Mutating a nanobody against holo-[acyl-carrier-protein] synthase

The target was holo-[acyl-carrier-protein] synthase from Synergistota, possibly one domain of it: MIKGIGIDLCDIERMKKAAARAGFVERLFSKNEIAYAGDRADAALHYAAAFAAKEALAKAGGWGLGKMGLDACEVIRTEKGPIFNFSADFQSRLDEEGINQVFLSISHESGMAAAMVVLEG

The starting binder was a nanobody of 121 residues: QVQLVESGGGMVQPGGSLRLSCAASGFHFSGNIMHWVRRAPGKGPEWVSTISMRGRTKSYADSVEGRFTISRDNAKNTLYLQMNSLKPEDTALYYCAKLDIDNPRWGDYYWGQGTQVTVSS

Co-folded model of the target and the binder:
């Protein structure tokens, strides 16, 4: 049963400017996310996508990003597409809410990164 | 089966150097971000360094920046940590680690058995 759906768009150029500020990416993204983006020519695209994914997750659960926290999850790129890796505390919260599966899809077009999240229980 | 085997530890005087190796098997090494983590006596795990898949991005804990160098040889499936200017506080069991991307959950890093580094004062 679908427990929630969230979608978010993040402007890639706005992210590029923000990411140039000292300490910004370190506050928002995990060591894994930063390492992945740093291997790419288009690092800002990947930061924008990861941020959109975290926003979409927060919308899907009805928590809001502030209440969820940026340290609740990280976006991991795999051969089969992007997935979330959750903190232990946040995984416990998902379990308590009866959320058994979290689906993530990411796309980009025309200077925007888009992410969609489906929560299933 | 994922296997990570650390080696190269030993006893060294303050100011000395050691090079740690981590032999990897059972997974696509060049497709994984790799980490070094250490555990000092009586303390919890401390992140030391991260290297991106292609090795283009490297990051270090403040306590080791400028003294330690992470590297990888993707052709040999081997991760390295060059440790220079060693201090007594670097005494720890050193592990290489990777995220379990097939079944990501809290605490789901693969670790080796570790290699002991002892810096006598």
């Amino acid at each position: 049963m679908i427990k929630g759906i969230g979608i978010d768009l993040c402007d890639i150029e706005r992210m590029k400017k923000a990411a140039a500020r000292a300490g910004f990416v370190e506050r928002l993204f995990s060591k894994n996310e930063i390492a992945y983006a740093g291997d790419r020519a288009d690092a800002a695209l990947h930061y924008a996508a990861a941020f959109a994914a975290k926003e979409a997750l927060a919308k899907a659960g009805g928590w809001g990003l502030g209440k969820m926290g940026l340290d609740a999850c990280e976006v991991i790129r795999t051969e089969k597409g992007p997935i979330f890796n959750f903190s232990a505390d946040f995984q416990s919260r998902l379990d308590e809410e009866g959320i058994n599966q979290v689906f993530l899809s990411i796309s980009h077009e025309s200077g925007m990164a888009a992410a969609m999240v489906v929560l299933e229980g | 089966q994922v296997q990570l085997v650390e080696s190269g530890g030993g006893m060294v005087q303050p100011g000395g150097s050691l090079r740690l190796s981590c032999a990897a098997s059972g997974f696509h090494f060049s497709g994984n971000i790799m980490h070094w983590v250490r555990r000092a006596p009586g303390k919890g795990p401390e992140w030391v360094s991260t290297i991106s898949m292609r090795g283009r991005t490297k990051s270090y804990a403040d306590s080791v920046e400028g003294r330690f160098t992470i590297s990888r040889d993707n052709a040999k499936n081997t991760l390295y940590l060059q440790m220079n200017s060693l201090k007594p506080e670097d005494t720890a069991l050193y592990y290489c680690a990777k995220l379990d991307i097939d079944n990501p959950r809290w605490g789901d890093y693969y670790w080796g058995q570790g290699t002991q580094v002892t810096v006598s004062s």

The site centered on a helical stretch of the target from K31 to D39, along with nearby strands carrying I76, I83 and N85. The nanobody's CDR1 and CDR2 loops lay against the helix, while CDR3 reached across to the strands. Residues are numbered sequentially along each chain, not by an antibody scheme. Every structure and binding outcome here came from a computational prediction, and none was measured in the lab.

Round 1 changed P to A at position 104, in CDR3, where the proline rested against the target's I83 and N85. Predicted binding was essentially unchanged, and the starting design remained the running best. The alanine made no lasting contact, but the binder's G107 gained a backbone hydrogen bond to target N85, which may have offset the lost packing.

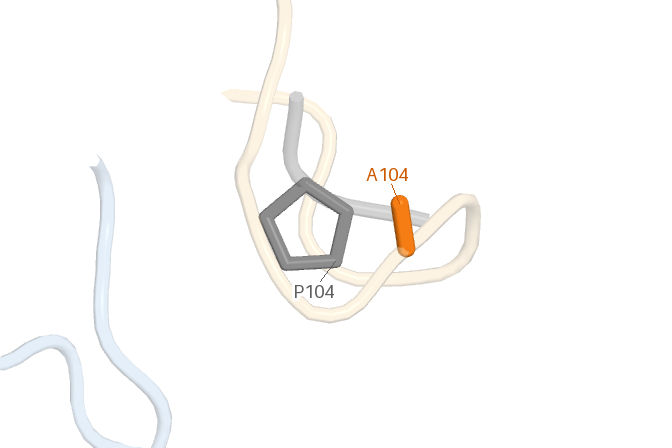
P to A at position 104, with the old binder laid onto the new pose, the old side chain gray and the new one orange; target residues, blue in close-ups, are too distant to appear here. Dashes in these pictures mark polar contacts in a single prediction; the text counts only contacts that most of the models share.

Round 2 tried L to Y at position 99, a CDR3 residue that sat against target I76. The mutation was predicted to be very harmful. The variant could not be placed on the target with confidence, so its contacts are unknown. A tyrosine ring may be too large and polar for the space the leucine filled.

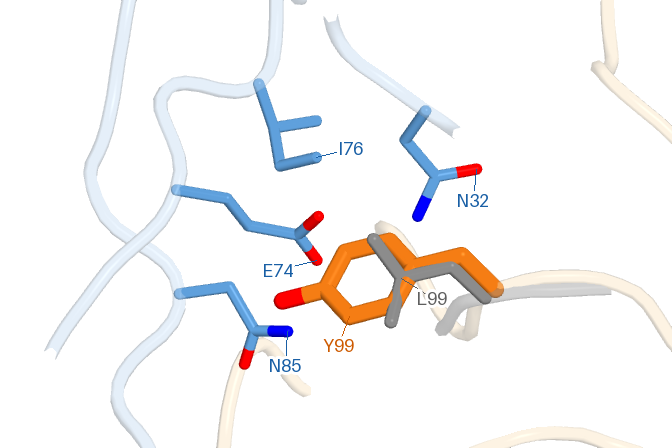
L to Y at position 99, shown with target N32, E74, I76 and N85.

Round 3 combined S to M at position 52, in CDR2, with Y to L at position 109, in CDR3. The serine touched target A35 and D39 and hydrogen bonded to D39, while the tyrosine hydrogen bonded to target N32. Predicted binding was sharply reduced, and no reliable pose emerged. Each mutation removed a bonding hydroxyl group, so either or both could have been responsible.

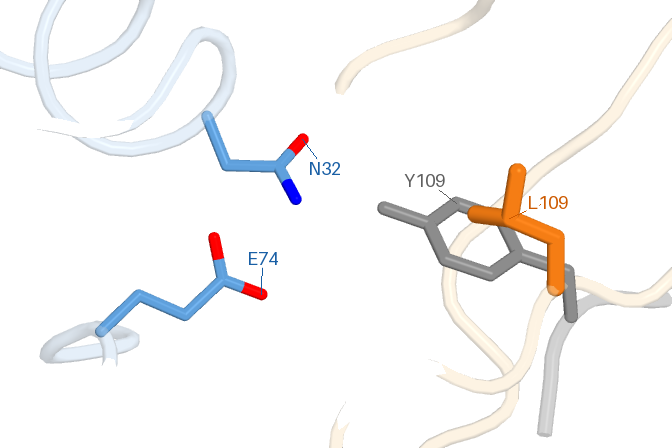
Y to L at position 109 near target N32 and E74, with the variant laid onto the earlier design's pose.

In round 4 the mutation was R to Y at position 105, where the CDR3 arginine only grazed target N85 and F86. This was expected to hurt badly, and it left the nanobody's placement uncertain. Such faint contacts do not explain so large a loss, though the arginine's charge or its influence on the loop might have mattered.

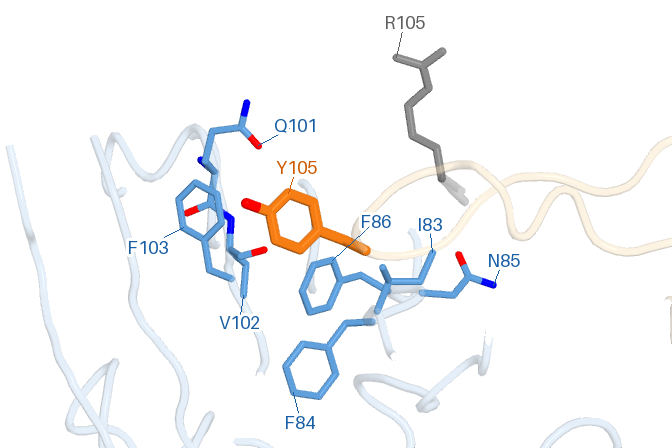
R to Y at position 105, laid onto the earlier design's pose, with target I83 to F86 and Q101 to F103.

Round 5 changed T to W at position 57, in CDR2. The threonine lay against target A35 and G38 and hydrogen bonded to the backbone of G38. Predicted binding was greatly improved, and this variant became the running best. The tryptophan gave up the hydrogen bond but covered target I34 as well as A35 and G38. Alanine and glycine leave a flat patch on a helix, which probably suited a broad ring. The binder's R54 also no longer sat near target R40, possibly easing repulsion between the two positive charges.

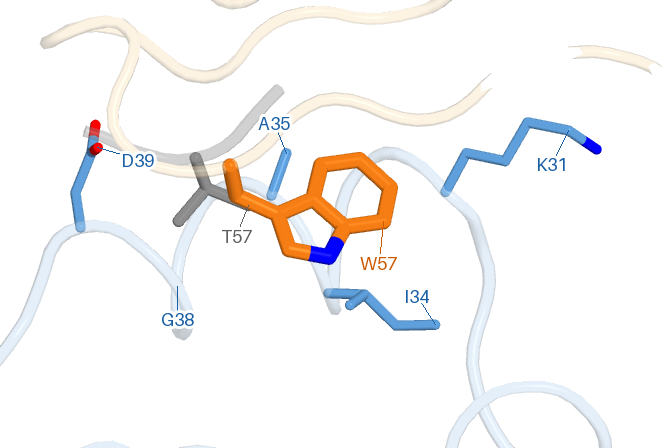
T to W at position 57, beside target K31, I34, A35, G38 and D39.

Round 6 paired two CDR2 mutations, M to F at position 53 and R to K at position 54. Both old residues hydrogen bonded to target D39 through their backbones, and the arginine also leaned against it. Together the mutations were predicted to be strongly harmful. The D39 contacts survived, the phenylalanine met target Y36, and the binder's R105 now touched target N100 and bonded to its backbone. These contacts offer no clear reason for the loss, and this round alone could not assign it to either mutation.

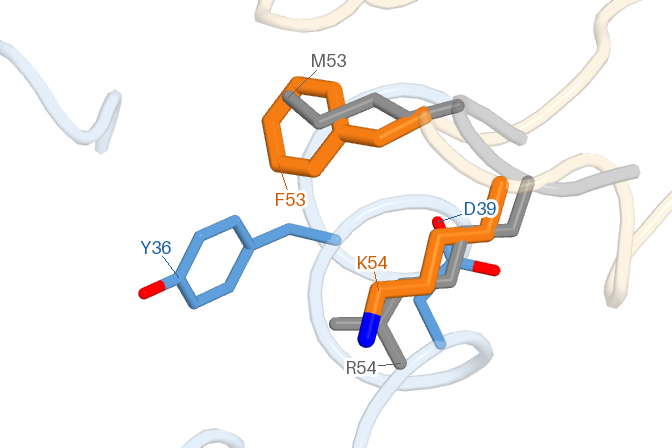
M to F at position 53 and R to K at position 54, with target Y36 and D39.

Round 7 made M to F at position 53 by itself, replacing the methionine whose backbone bonded to target D39. Predicted binding was again greatly reduced, so this mutation was enough to do the damage without the lysine. The phenylalanine kept the backbone bond and pressed on target Y36 and D39, and the binder's S52 gained packing against D39. The added contacts did not help, perhaps because a rigid ring fitted awkwardly between loop and helix.

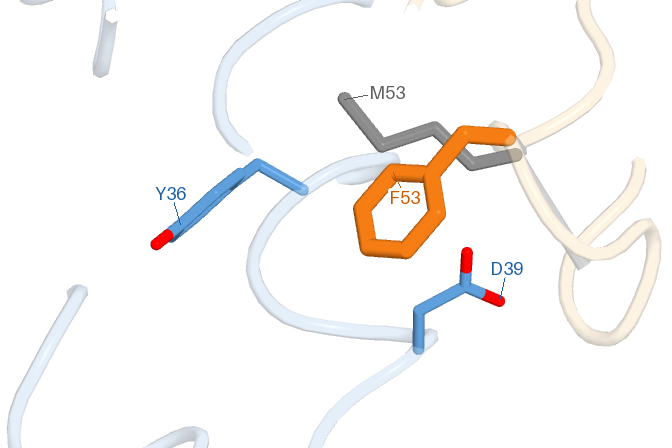
M to F at position 53 alone, next to target Y36 and D39.

Round 8 changed W to G at position 106, in CDR3. This tryptophan had touched target S87 and A88 in the starting design but had no stable contact in the running best. The mutation was expected to help, and it was carried forward alongside W57. The glycine merely brushed target F86, so direct contact hardly accounts for the gain. Shedding an idle, bulky side chain and adding flexibility may have let the loop settle more comfortably.

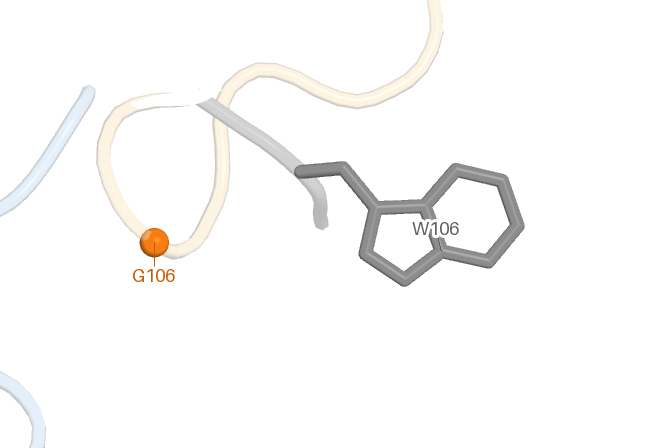
W to G at position 106, with the old binder laid onto the new pose and no target residue near enough to draw.

Round 9 tried M to A at position 53. In the running best, the methionine now touched target Y36 in addition to its backbone bond with D39. The mutation was predicted to be harmless, though it was not kept. The alanine lost the Y36 contact and retained the bond, while the binder's R54 gained a hydrogen bond to the backbone of D39. Taken with the phenylalanine result, this suggests that position 53 contributed mainly through its backbone and tolerated a small side chain better than an aromatic one.

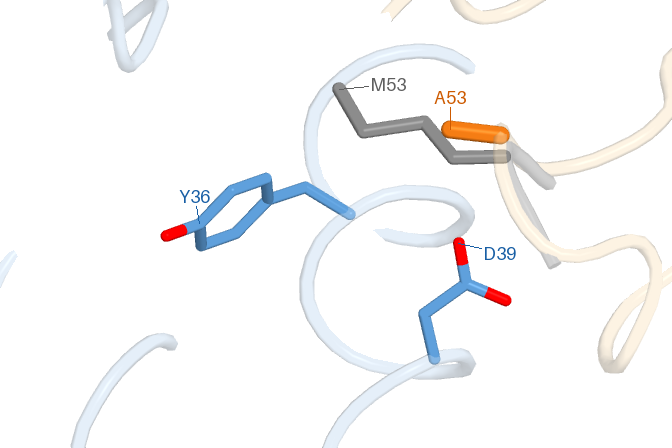
M to A at position 53, shown with target Y36 and D39.

Round 10 moved to CDR1 with I to L at position 33, where the isoleucine nestled among target N32, A35 and Y36. Predicted binding was severely reduced, with no trustworthy pose for the variant. The two side chains have the same atoms but branch at different points, so the fit here probably depended on shape as well as hydrophobicity.

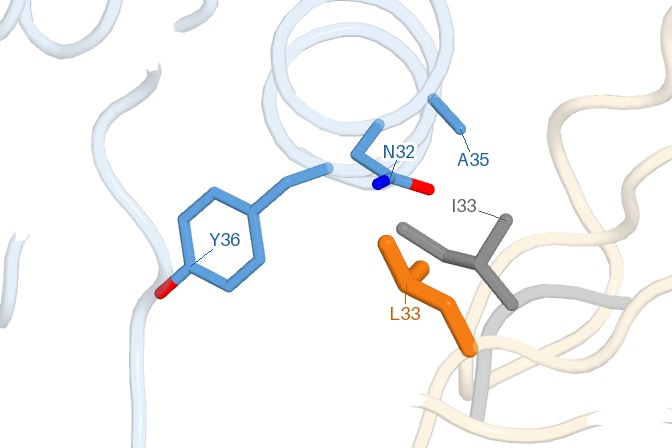
I to L at position 33, among target N32, A35 and Y36.

Round 11 changed S to T at position 52, whose serine touched target A35 and hydrogen bonded to D39. This was expected to hurt a great deal, and the complex could not be modelled confidently. Threonine keeps a hydroxyl but adds a methyl group, which suggests there was very little spare room against the helix.

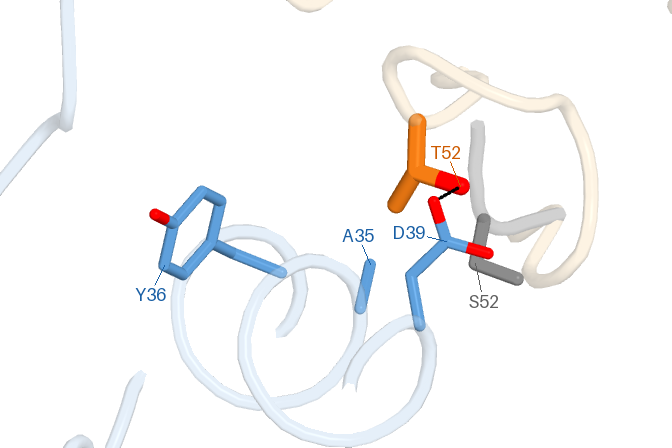
S to T at position 52, with target A35, Y36 and D39.

Round 12 brought together G to N at position 31, in CDR1, and W to Y at position 57, in CDR2. The glycine had no consistent contact, while the tryptophan covered target I34, A35 and G38. Predicted binding was improved, and both mutations joined G106 in the running best. The asparagine hydrogen bonded to E79 in a target loop, the tyrosine covered the same patch as the tryptophan, and the binder's S52 gained packing against target D39. A new polar contact with the aromatic packing preserved is a plausible explanation, but neither mutation was tested alone.

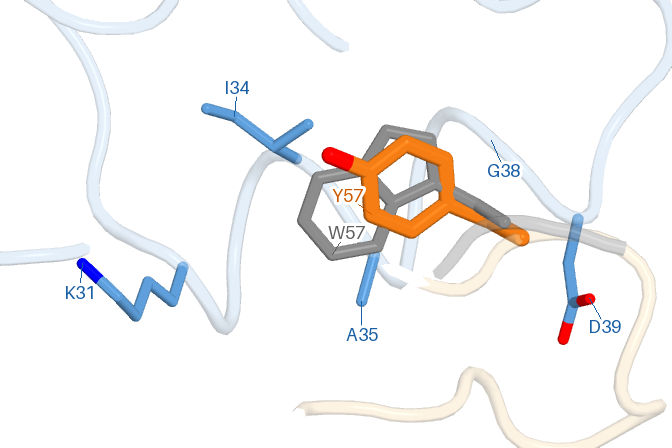
W to Y at position 57, beside target K31, I34, A35, G38 and D39.

In round 13 the mutation was I to L at position 101, a CDR3 residue resting on target T78. It left predicted binding about unchanged and was not adopted. The leucine made only glancing contact with target I76 and T78, which hints that close packing here was not essential.

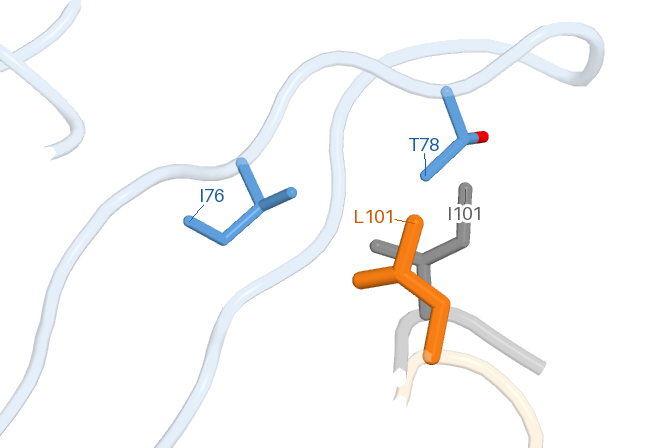
I to L at position 101, near target I76 and T78.

Round 14 tried I to V at position 101, shortening the same side chain that lay on target T78. This too was predicted to be harmless, and the isoleucine stayed. The valine skimmed target I76, T78 and I83. The position seemed to accept aliphatic side chains of several shapes.

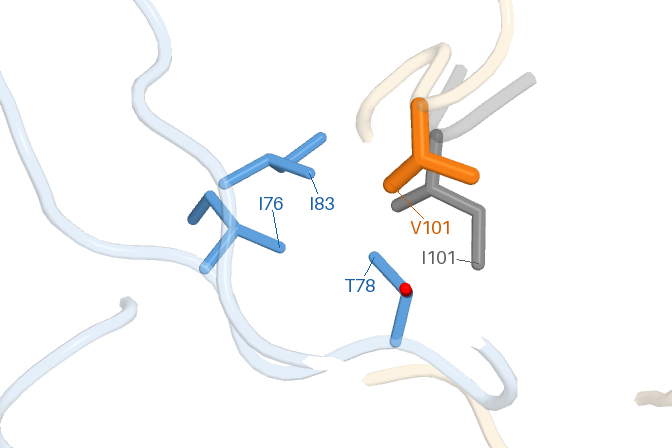
I to V at position 101, near target I76, T78 and I83.

Round 15 changed N to K at position 31 of the binder, where the asparagine hydrogen bonded to target E79. Predicted binding was roughly unchanged, so the asparagine remained. The lysine lay against E79 and formed a salt bridge with it. Charged groups pay a price for leaving water, which may be why the salt bridge did no better than a neutral hydrogen bond.

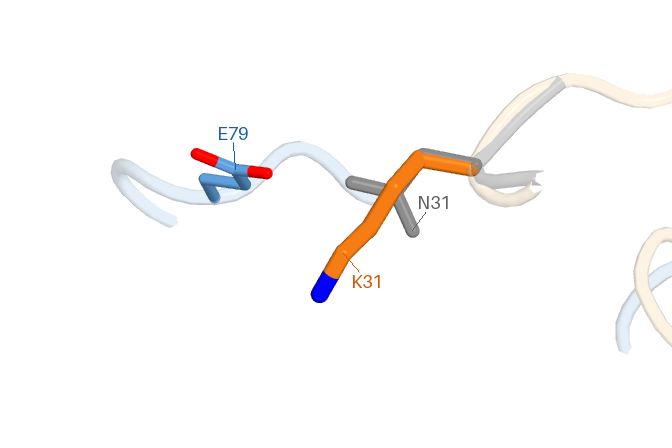
N to K at binder position 31, with target E79.

Round 16 made two CDR2 mutations, T to E at position 50 and S to F at position 52. The threonine lightly touched target K31 and A35, while the serine sat against A35 and D39 and hydrogen bonded to D39. The pair was predicted to be highly harmful and gave no dependable pose. Crowding by phenylalanine would fit the earlier results at position 52, although the glutamate's share cannot be separated out.

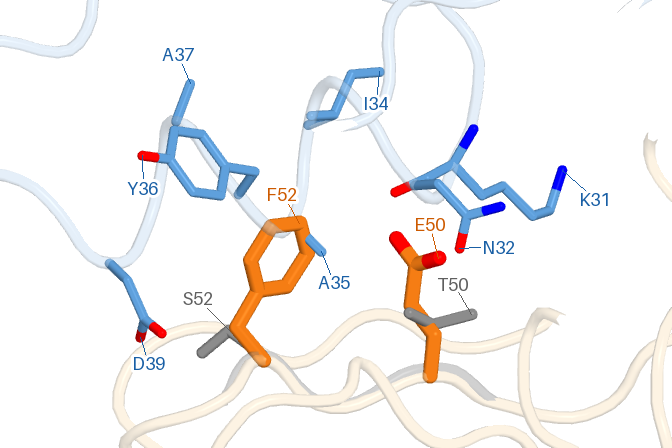
T to E at position 50 and S to F at position 52, laid onto the earlier design's pose, with target residues including K31, A35, Y36 and D39.

Round 17 changed L to H at position 99, where the leucine by then touched both I76 and N85 of the target. Predicted binding was greatly reduced. The histidine kept both contacts and even added a hydrogen bond to N85, so the contacts alone do not explain the result. As with tyrosine, a ring bearing polar atoms was probably a poor substitute for leucine beside the hydrophobic I76.

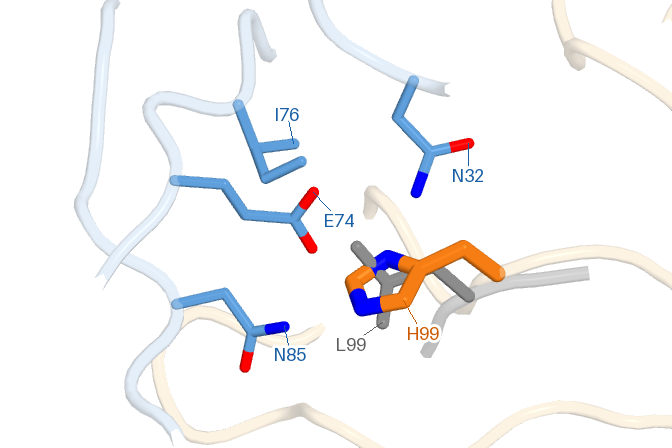
L to H at position 99, shown with target N32, E74, I76 and N85.

The best design overall was the one from round 12: QVQLVESGGGMVQPGGSLRLSCAASGFHFSNNIMHWVRRAPGKGPEWVSTISMRGRYKSYADSVEGRFTISRDNAKNTLYLQMNSLKPEDTALYYCAKLDIDNPRGGDYYWGQGTQVTVSS

It differed from the start by G to N at position 31, T to Y at position 57 (by way of W) and W to G at position 106. Its predicted binding was greatly improved over the starting design, and its interface was modelled with confidence.

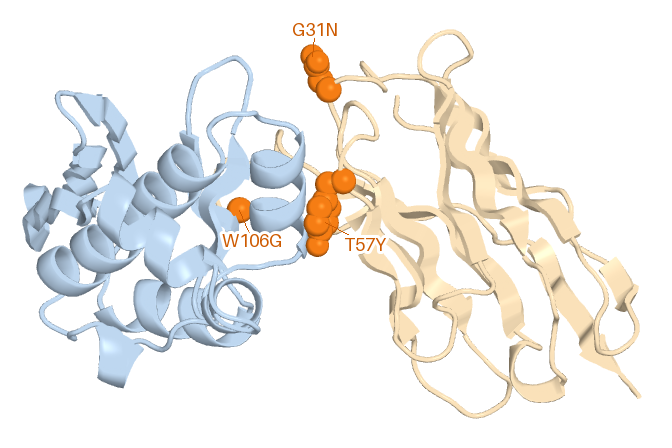
The whole final complex, with the target pale blue, the binder pale orange and the side chains that differ from the start as orange spheres.

The predictions favor a binder that fits closely along the target's helix. In the best design, the binder's I33 packed among target N32, A35 and Y36, while its S52 and the backbone at positions 53, 54 and 56 hydrogen bonded to target D39. An aromatic residue at position 57 covered target I34, A35 and G38, with tryptophan there giving the largest predicted gain from a single mutation. The binder's H35 and Y109 hydrogen bonded to target N32, and its framework W47 touched target K31, though none of these three was tested alone.

Away from the helix, the predictions favor leucine at binder position 99 against target I76 and N85, and arginine at 105, which formed a salt bridge with target D95 in the best design. They prefer glycine to tryptophan at 106, next to the backbone bond from G107 to target N85. There was more freedom at binder position 31, where asparagine or lysine could reach target E79, at 101, where isoleucine, leucine and valine fared alike, and at 53, where alanine could replace methionine. The changes to avoid, on these predictions, are side chains larger than serine at 52, leucine at 33, phenylalanine at 53, polar rings at 99 and tyrosine at 105.